Mutating a nanobody against a bacterial metallopeptidase family protein

A phenylalanine at the end of a helix, with methionines nearby, marks this site on the target, a bacterial metallopeptidase family protein. The binder is a 118-residue nanobody. All structures and binding effects here are computed, not measured.

Target sequence: MRTPFEKVLRQAIDDLPGMFREALRNVAIVVENRPPDWLLEELGIPPGETLYGFYHGIPLPERSVLDSGNLPDKISVYRGPLEGDFRDPGELARQIRTTLLHEIGHYFGMDEEDLSRLGYE

Starting nanobody: EVQLVESGGGLVQPGRSLTLSCAASGFTISKNLKGWYRQAPGKQRELVAAIYSKYSAYADSVKGRFTISRDNAKNSIYLQMNSLRPEDTALYYCAAGLRHRSDRGKYWGQGTQVTVSS

Predicted starting complex, target first:
Amino acid sequence: MRTPFEKVLRQAIDDLPGMFREALRNVAIVVENRPPDWLLEELGIPPGETLYGFYHGIPLPERSVLDSGNLPDKISVYRGPLEGDFRDPGELARQIRTTLLHEIGHYFGMDEEDLSRLGYE
Amino acid sequence: EVQLVESGGGLVQPGRSLTLSCAASGFTISKNLKGWYRQAPGKQRELVAAIYSKYSAYADSVKGRFTISRDNAKNSIYLQMNSLRPEDTALYYCAAGLRHRSDRGKYWGQGTQVTVSS
Repeated sequence: MRTPFEKVLRQAIDDLPGMFREALRNVAIVVENRPPDWLLEELGIPPGETLYGFYHGIPLPERSVLDSGNLPDKISVYRGPLEGDFRDPGELARQIRTTLLHEIGHYFGMDEEDLSRLGYE
Repeated sequence: EVQLVESGGGLVQPGRSLTLSCAASGFTISKNLKGWYRQAPGKQRELVAAIYSKYSAYADSVKGRFTISRDNAKNSIYLQMNSLRPEDTALYYCAAGLRHRSDRGKYWGQGTQVTVSS
């Protein structure tokens, strides 16, 4: 049985542009309750602010085989902050979509300007 | 060592076509997002076209005129530029998007100049 959040997450994924949906075949989506404190500290996120998602990526190996044991890429989606800030399911879906676009952009090496130039929000 | 080498730039008249090429070495392009960026004098570099898997995307300013493509056997990407305009004058860069958890951006080539002038 899917939770209400997981239904909204699925809707957001289905609404992604095809290029971004295709990227998710190589990236695991993991729903977590909240960002860990060590991550907020490392990113310099002030107290009282939060994070809706985070791309955890390992670069493709250069010519070294010593890094061959790395875990697959994943995107964490933080349910607590998202549900806390967006009570309406339609708005929640839109915000999850925006979060995923941003984090998949990091997977692609795109910044905010790149996304804007391609017409993605 | 990762390298991207652009070629195919030149001076052309408005309305003409050019094909840019980008050869990659030191990594396999089939698994990464690839793109073409351009930088006109006095302006910031901007993404023009991107390709990932079977999908491509274009900036509004070039839609319908430019086509990005990939040849995995040659480890290369291409940009077909049709109906060129003076506004397309720029240094064109090939880029491959690699994402490191910490701070890695993209690998860049040195660029190839496209000049569209009468």

Numbering runs sequentially along each chain, without an antibody scheme. At the start, the binder's CDR1 meets target Phe108, CDR2 lies along the helix bearing Met19, CDR3 reaches Tyr107, and the framework engages Asp114 and Arg117. Each trial mutates the best design so far, called the template.

Does Ala57→Glu, in CDR2, make the nanobody bind better?

Result: No, predicted binding is worse. Ala57 rests against target Leu118 and Tyr120, while the variant cannot be placed reliably. A charge may be hard to accommodate beside those side chains in this template.

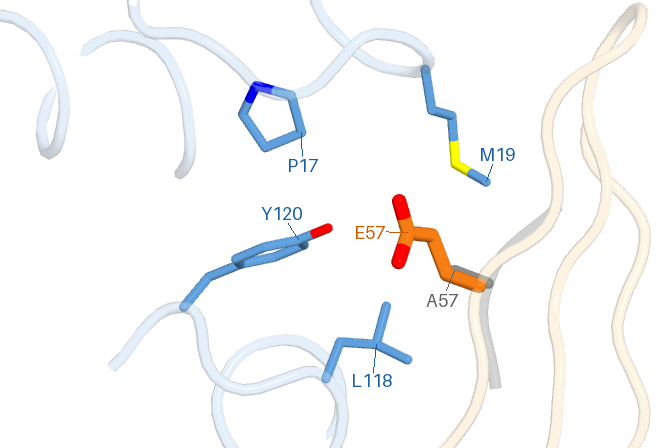
Ala57→Glu, with the old side chain gray, the new one orange, and target Met19, Leu118 and Tyr120 blue. The close-ups each come from a single predicted structure, whose polar contacts are dashed; the text follows the consensus of the predictions, so the two can differ.

Would Gly97→Thr, in CDR3, tighten or loosen the grip?

Result: Tighten it greatly, by prediction, and this becomes the template. Glycine only grazes target Phe108, whereas threonine packs against it and hydrogen-bonds to its backbone, plausibly anchoring the loop. The pose also shifts: binder Arg104 gains a hydrogen bond to the backbone of target Gly57, and binder Tyr52 stops packing against target Tyr107.

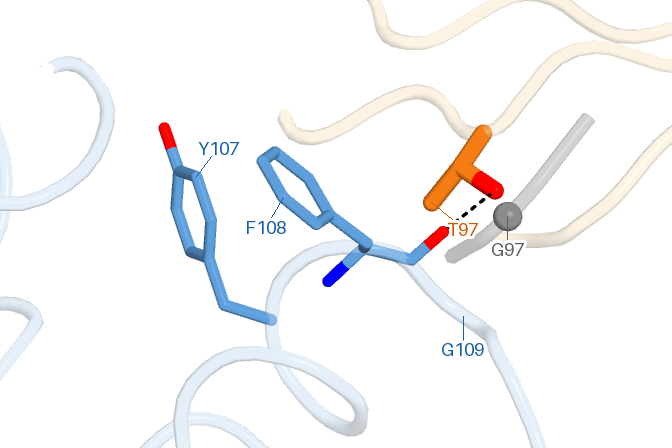
Gly97→Thr beside target Tyr107, Phe108 and Gly109.

Which binds more tightly, the template or Tyr52→Phe/Tyr55→Gly/Thr97→Val/Arg101→Pro, spanning CDR2 and CDR3?

Result: The template, by a wide predicted margin. The variant has no dependable pose. It lacks the hydroxyls at 52 and 97, positions that hydrogen-bond to target Asn26 and Phe108, the ring covering target Gly18, Met19 and Glu22, and the arginine touching target Gly69. No single mutation can be blamed.

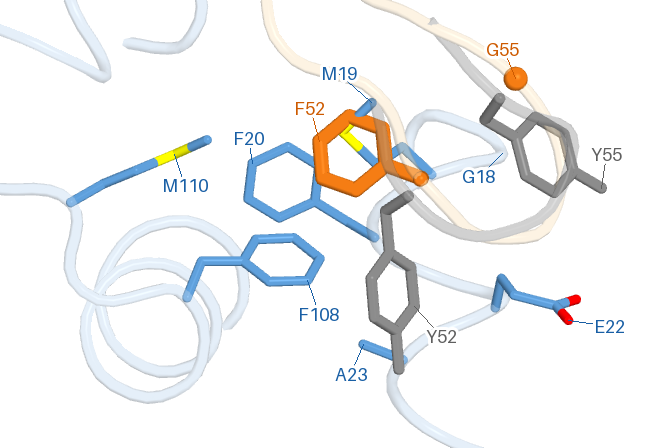
Tyr52→Phe/Tyr55→Gly overlaid on the template's pose, near target Met19, Glu22 and Phe108.

Say we put His100→Thr into CDR3. Gain, loss, or no real change?

Result: A large predicted loss. His100 has no lasting contact with the target, and the variant's placement is uncertain, so contacts do not explain this.

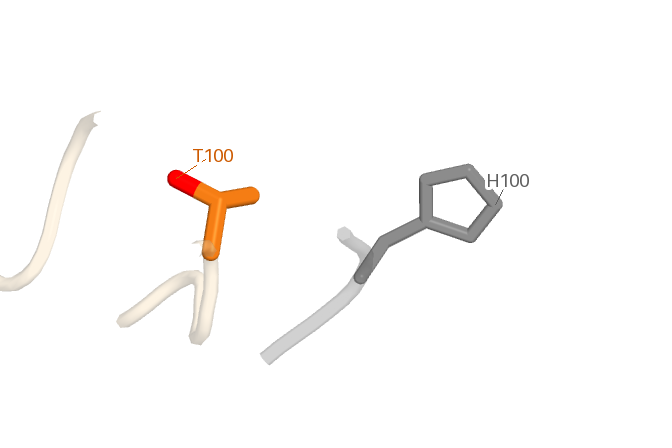
His100→Thr overlaid on the template's pose, with no target residue close enough to draw.

Does Leu33→Val, in CDR1, improve binding?

Result: No, modelled binding falls. Leucine spans target Phe108 and Met110, but valine reaches only Phe108, suggesting it is too short. Binder Leu47 picks up Met110, while Arg104 loses its bond to target Gly57.

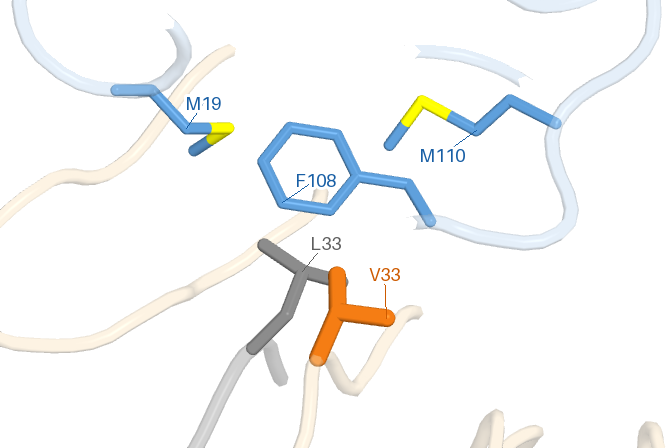
Leu33→Val beside target Met19, Phe108 and Met110.

Would Tyr58→Phe, in CDR2, strengthen or weaken the hold?

Result: Likely neither, as the predictions are about level. Either ring merely brushes target Arg117 and Leu118, so the hydroxyl appears to contribute little.

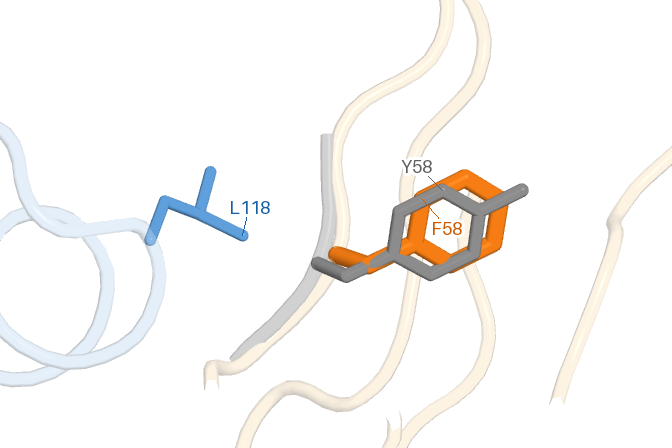
Tyr58→Phe beside target Leu118.

Compare Tyr52→Asn, in CDR2, with the template: which binds more tightly?

Result: The template is predicted to, by far. Tyr52 lies against target Met19, Glu22, Ala23 and Phe108 and hydrogen-bonds to Asn26. Asparagine can form hydrogen bonds but probably cannot fill that space, and no convincing pose emerges.

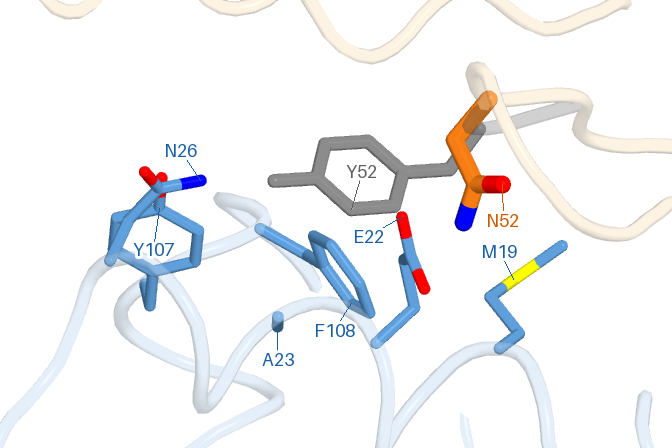
Tyr52→Asn overlaid on the template's pose, near target Met19, Asn26 and Phe108.

Suppose CDR1 carries Leu33→Trp. Gain, loss, or no real change?

Result: A predicted gain, and the new template. Tryptophan keeps both target Phe108 and Met110, and its broad ring may cover them more fully than leucine does. Elsewhere, binder Leu47 gains contact with Met110, and Ala57 eases off target Leu118.

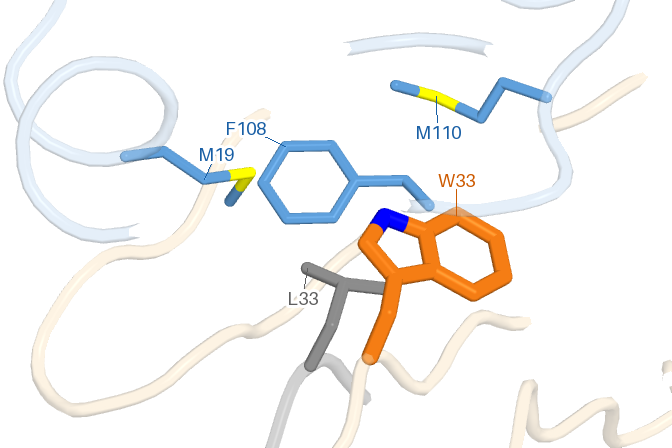
Leu33→Trp beside target Met19, Phe108 and Met110.

Does Ala50→Trp, in CDR2, make binding stronger?

Result: No, it is predicted to be much weaker. Ala50 sits just within reach of target Met19 and Leu118. The variant finds no reliable pose, perhaps because the gap is too narrow for a double ring.

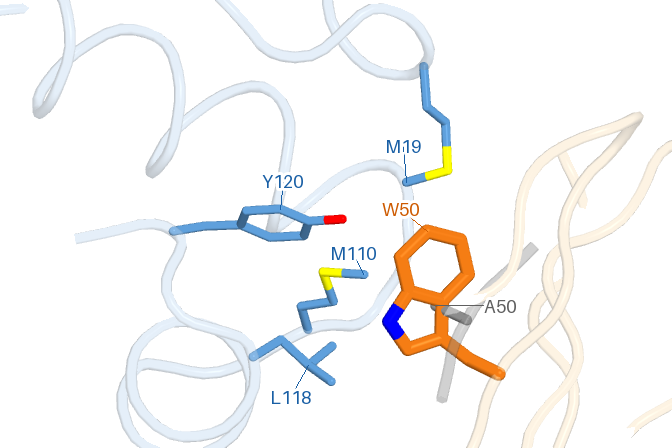
Ala50→Trp beside target Met19, Met110, Leu118 and Tyr120.

Would Ala59→Asp, in CDR2, tighten or loosen the grip?

Result: Loosen it, in the model. Alanine skims target Arg117 and Leu118. Aspartate forms a salt bridge with Arg117, but binder Leu47 loses target Met110. The new charge pair may not repay the lost packing and the cost of shedding water.

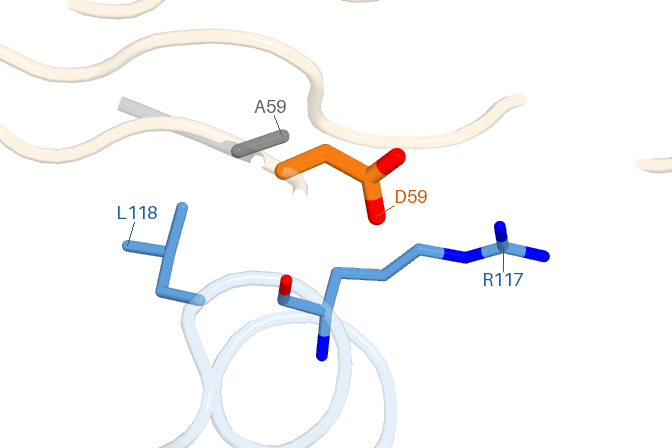
Ala59→Asp beside target Arg117 and Leu118.

Between the template and Ala50→Ile, in CDR2, which holds the target better?

Result: The template, by a large computed margin. Alanine's light contact with target Met19 and Leu118 gives way to an uncertain pose. As with tryptophan, crowding seems likely, even though a hydrophobic side chain suits these neighbors chemically.

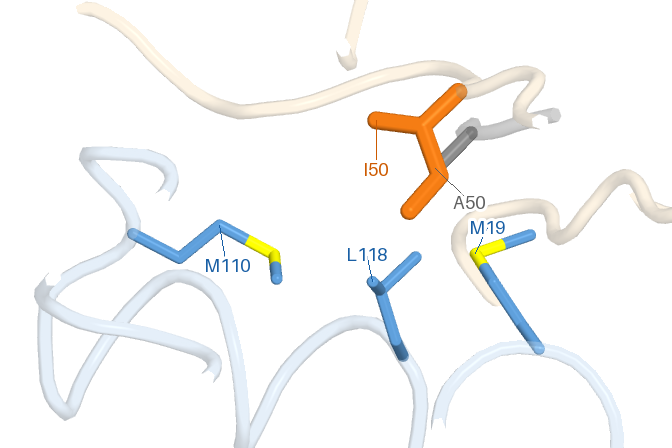
Ala50→Ile beside target Met19, Met110 and Leu118.

Say we introduce Arg99→Met in CDR3. Does binding rise, fall or hold?

Result: No real change is predicted. Arginine hydrogen-bonds to target Tyr55 and leans on it and Tyr107. Methionine settles against target Tyr107 and Phe108 instead, apparently an even trade. The template keeps arginine.

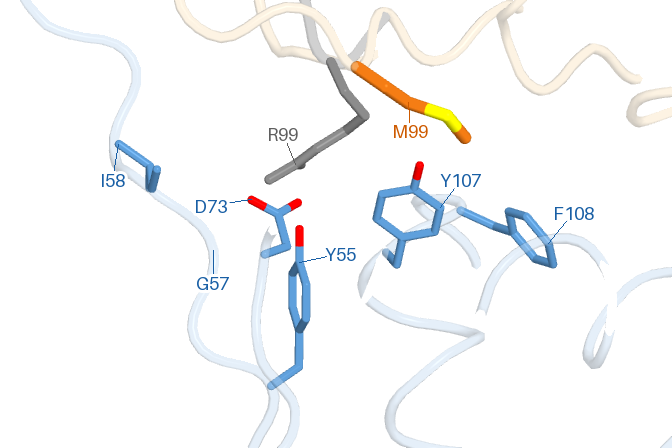
Arg99→Met beside target Tyr55, Tyr107 and Phe108.

Does Arg104→Tyr, in CDR3, help the nanobody bind?

Result: No, expected binding stays about the same, and Arg104 remains. Contact moves from target Ile58 to neighboring Pro59, so this target loop seems to accept either side chain.

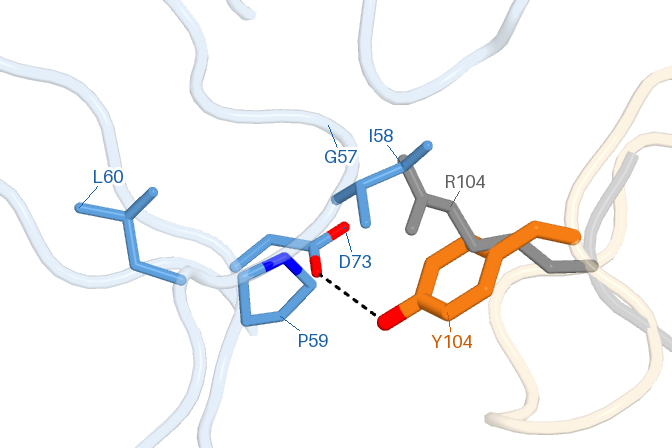
Arg104→Tyr beside target Ile58, Pro59 and Asp73.

Would Ala57→Glu/Tyr58→Leu/His100→Thr/Arg101→Tyr, across CDR2 and CDR3, tighten or loosen the hold?

Result: Tighten it, by prediction, and all four enter the template. Where alanine hardly reaches, Glu57 packs against target Met19, Leu118 and Tyr120 and hydrogen-bonds to Tyr120. Leu58 stays peripheral, and neither Thr100 nor Tyr101 holds a steady contact. Binder Ala50 now meets target Met19, Ala59 meets target Arg117, and Asp60 bonds to Arg117 backbone to backbone, though Leu47 loses target Met110.

Ala57→Glu and His100→Thr each lower predicted binding alone in earlier templates, so their effects seem to depend on the surrounding sequence. The credit belongs to the combination.

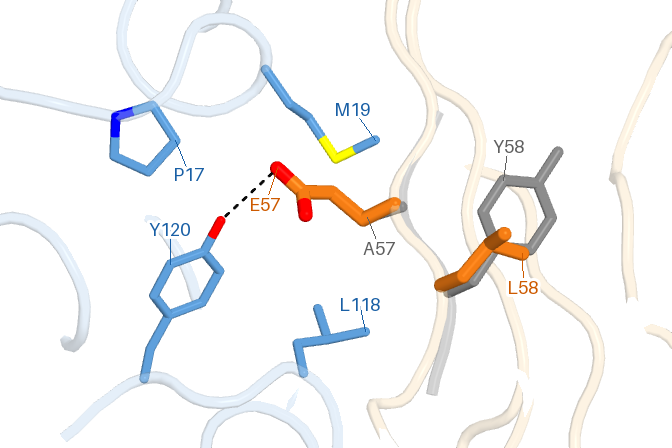
Ala57→Glu/Tyr58→Leu beside target Met19, Leu118 and Tyr120.

Compare Ser53→Asp, in CDR2, with the template: which binds more tightly?

Result: Neither, as they look equivalent in the model, and serine stays. Aspartate still touches target Glu22 but replaces a hydrogen bond with a nearby like charge. The contacts do not explain why this costs so little.

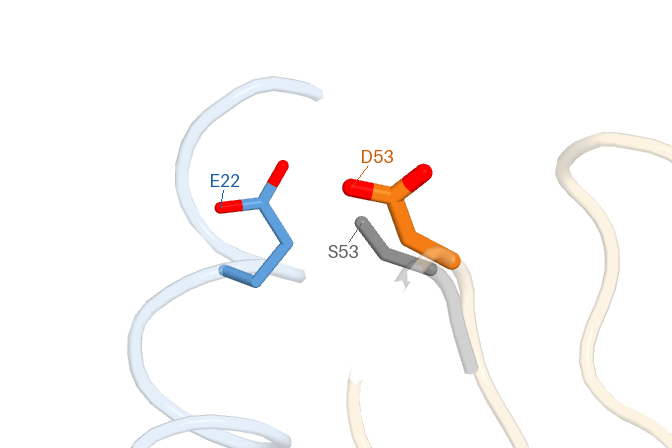
Ser53→Asp beside target Glu22.

Say we build Tyr52→Phe/Ser53→Ala/Arg104→Lys/Lys106→Leu into CDR2 and CDR3. Gain, loss, or no real change?

Result: A large computed loss, with no trustworthy pose. The mutations remove groups that hydrogen-bond to target Asn26, Glu22 and Gly109, along with Lys106's salt bridge to target Asp114. Lysine at 104 does retain the charge that pairs with target Asp73. The lost polar contacts may add up, but their shares cannot be separated.

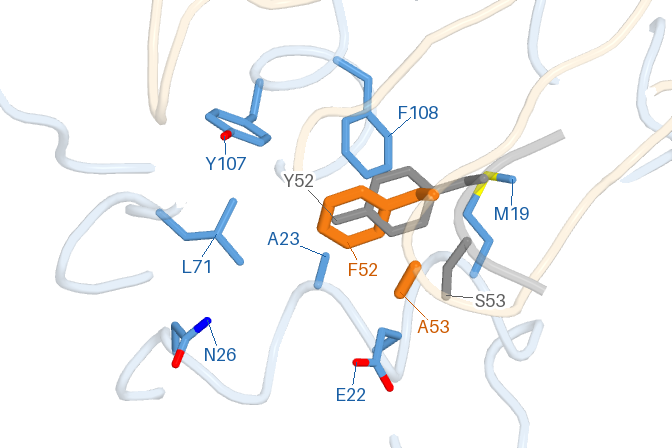
Tyr52→Phe/Ser53→Ala beside target Glu22, Asn26 and Phe108.

Does Tyr52→Ile, in CDR2, make the nanobody bind better?

Result: No, predicted binding is far worse, and the pose is unresolved. Isoleucine offers neither a flat ring for target Met19, Glu22, Ala23 and Phe108 nor a hydroxyl for Asn26. Hydrophobicity alone appears insufficient here.

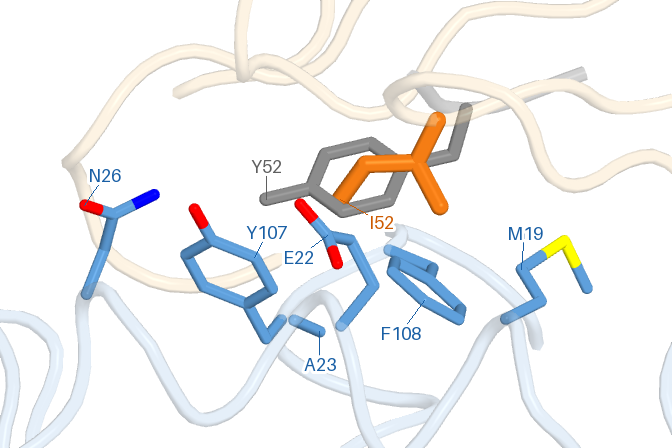
Tyr52→Ile beside target Met19, Ala23, Asn26 and Phe108.

The best design carries Leu33→Trp/Ala57→Glu/Tyr58→Leu/Gly97→Thr/His100→Thr/Arg101→Tyr. It is predicted to bind far better than the start, with a confidently modelled interface.

Final nanobody: EVQLVESGGGLVQPGRSLTLSCAASGFTISKNWKGWYRQAPGKQRELVAAIYSKYSELADSVKGRFTISRDNAKNSIYLQMNSLRPEDTALYYCAATLRTYSDRGKYWGQGTQVTVSS

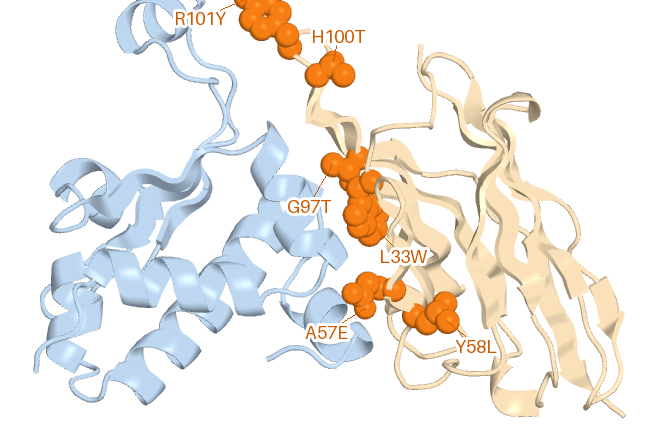
The whole final complex, with the target pale blue, the binder pale orange, and side chains that differ from the start as orange spheres.

What does this target want from a binder? The predictions favor close packing around its Phe108: a large hydrophobic side chain at binder position 33, threonine at 97 to bond with the target's backbone, and tyrosine at 52 to reach Asn26 as well. Binder Tyr55 covers the Met19 helix, and Glu57 engages target Tyr120, though it is favored only in combination.

Polar contacts surround this core in the model. Binder Tyr37 and Lys106 hold target Asp114, and Glu46 pairs with target Arg117, although none is tested alone. Binder positions 53, 58, 99 and 104 each tolerate the single substitution tried.

The predictions argue against bulk at binder position 50, a smaller side chain at 33, aspartate at 59 despite its salt bridge, and replacing Tyr52.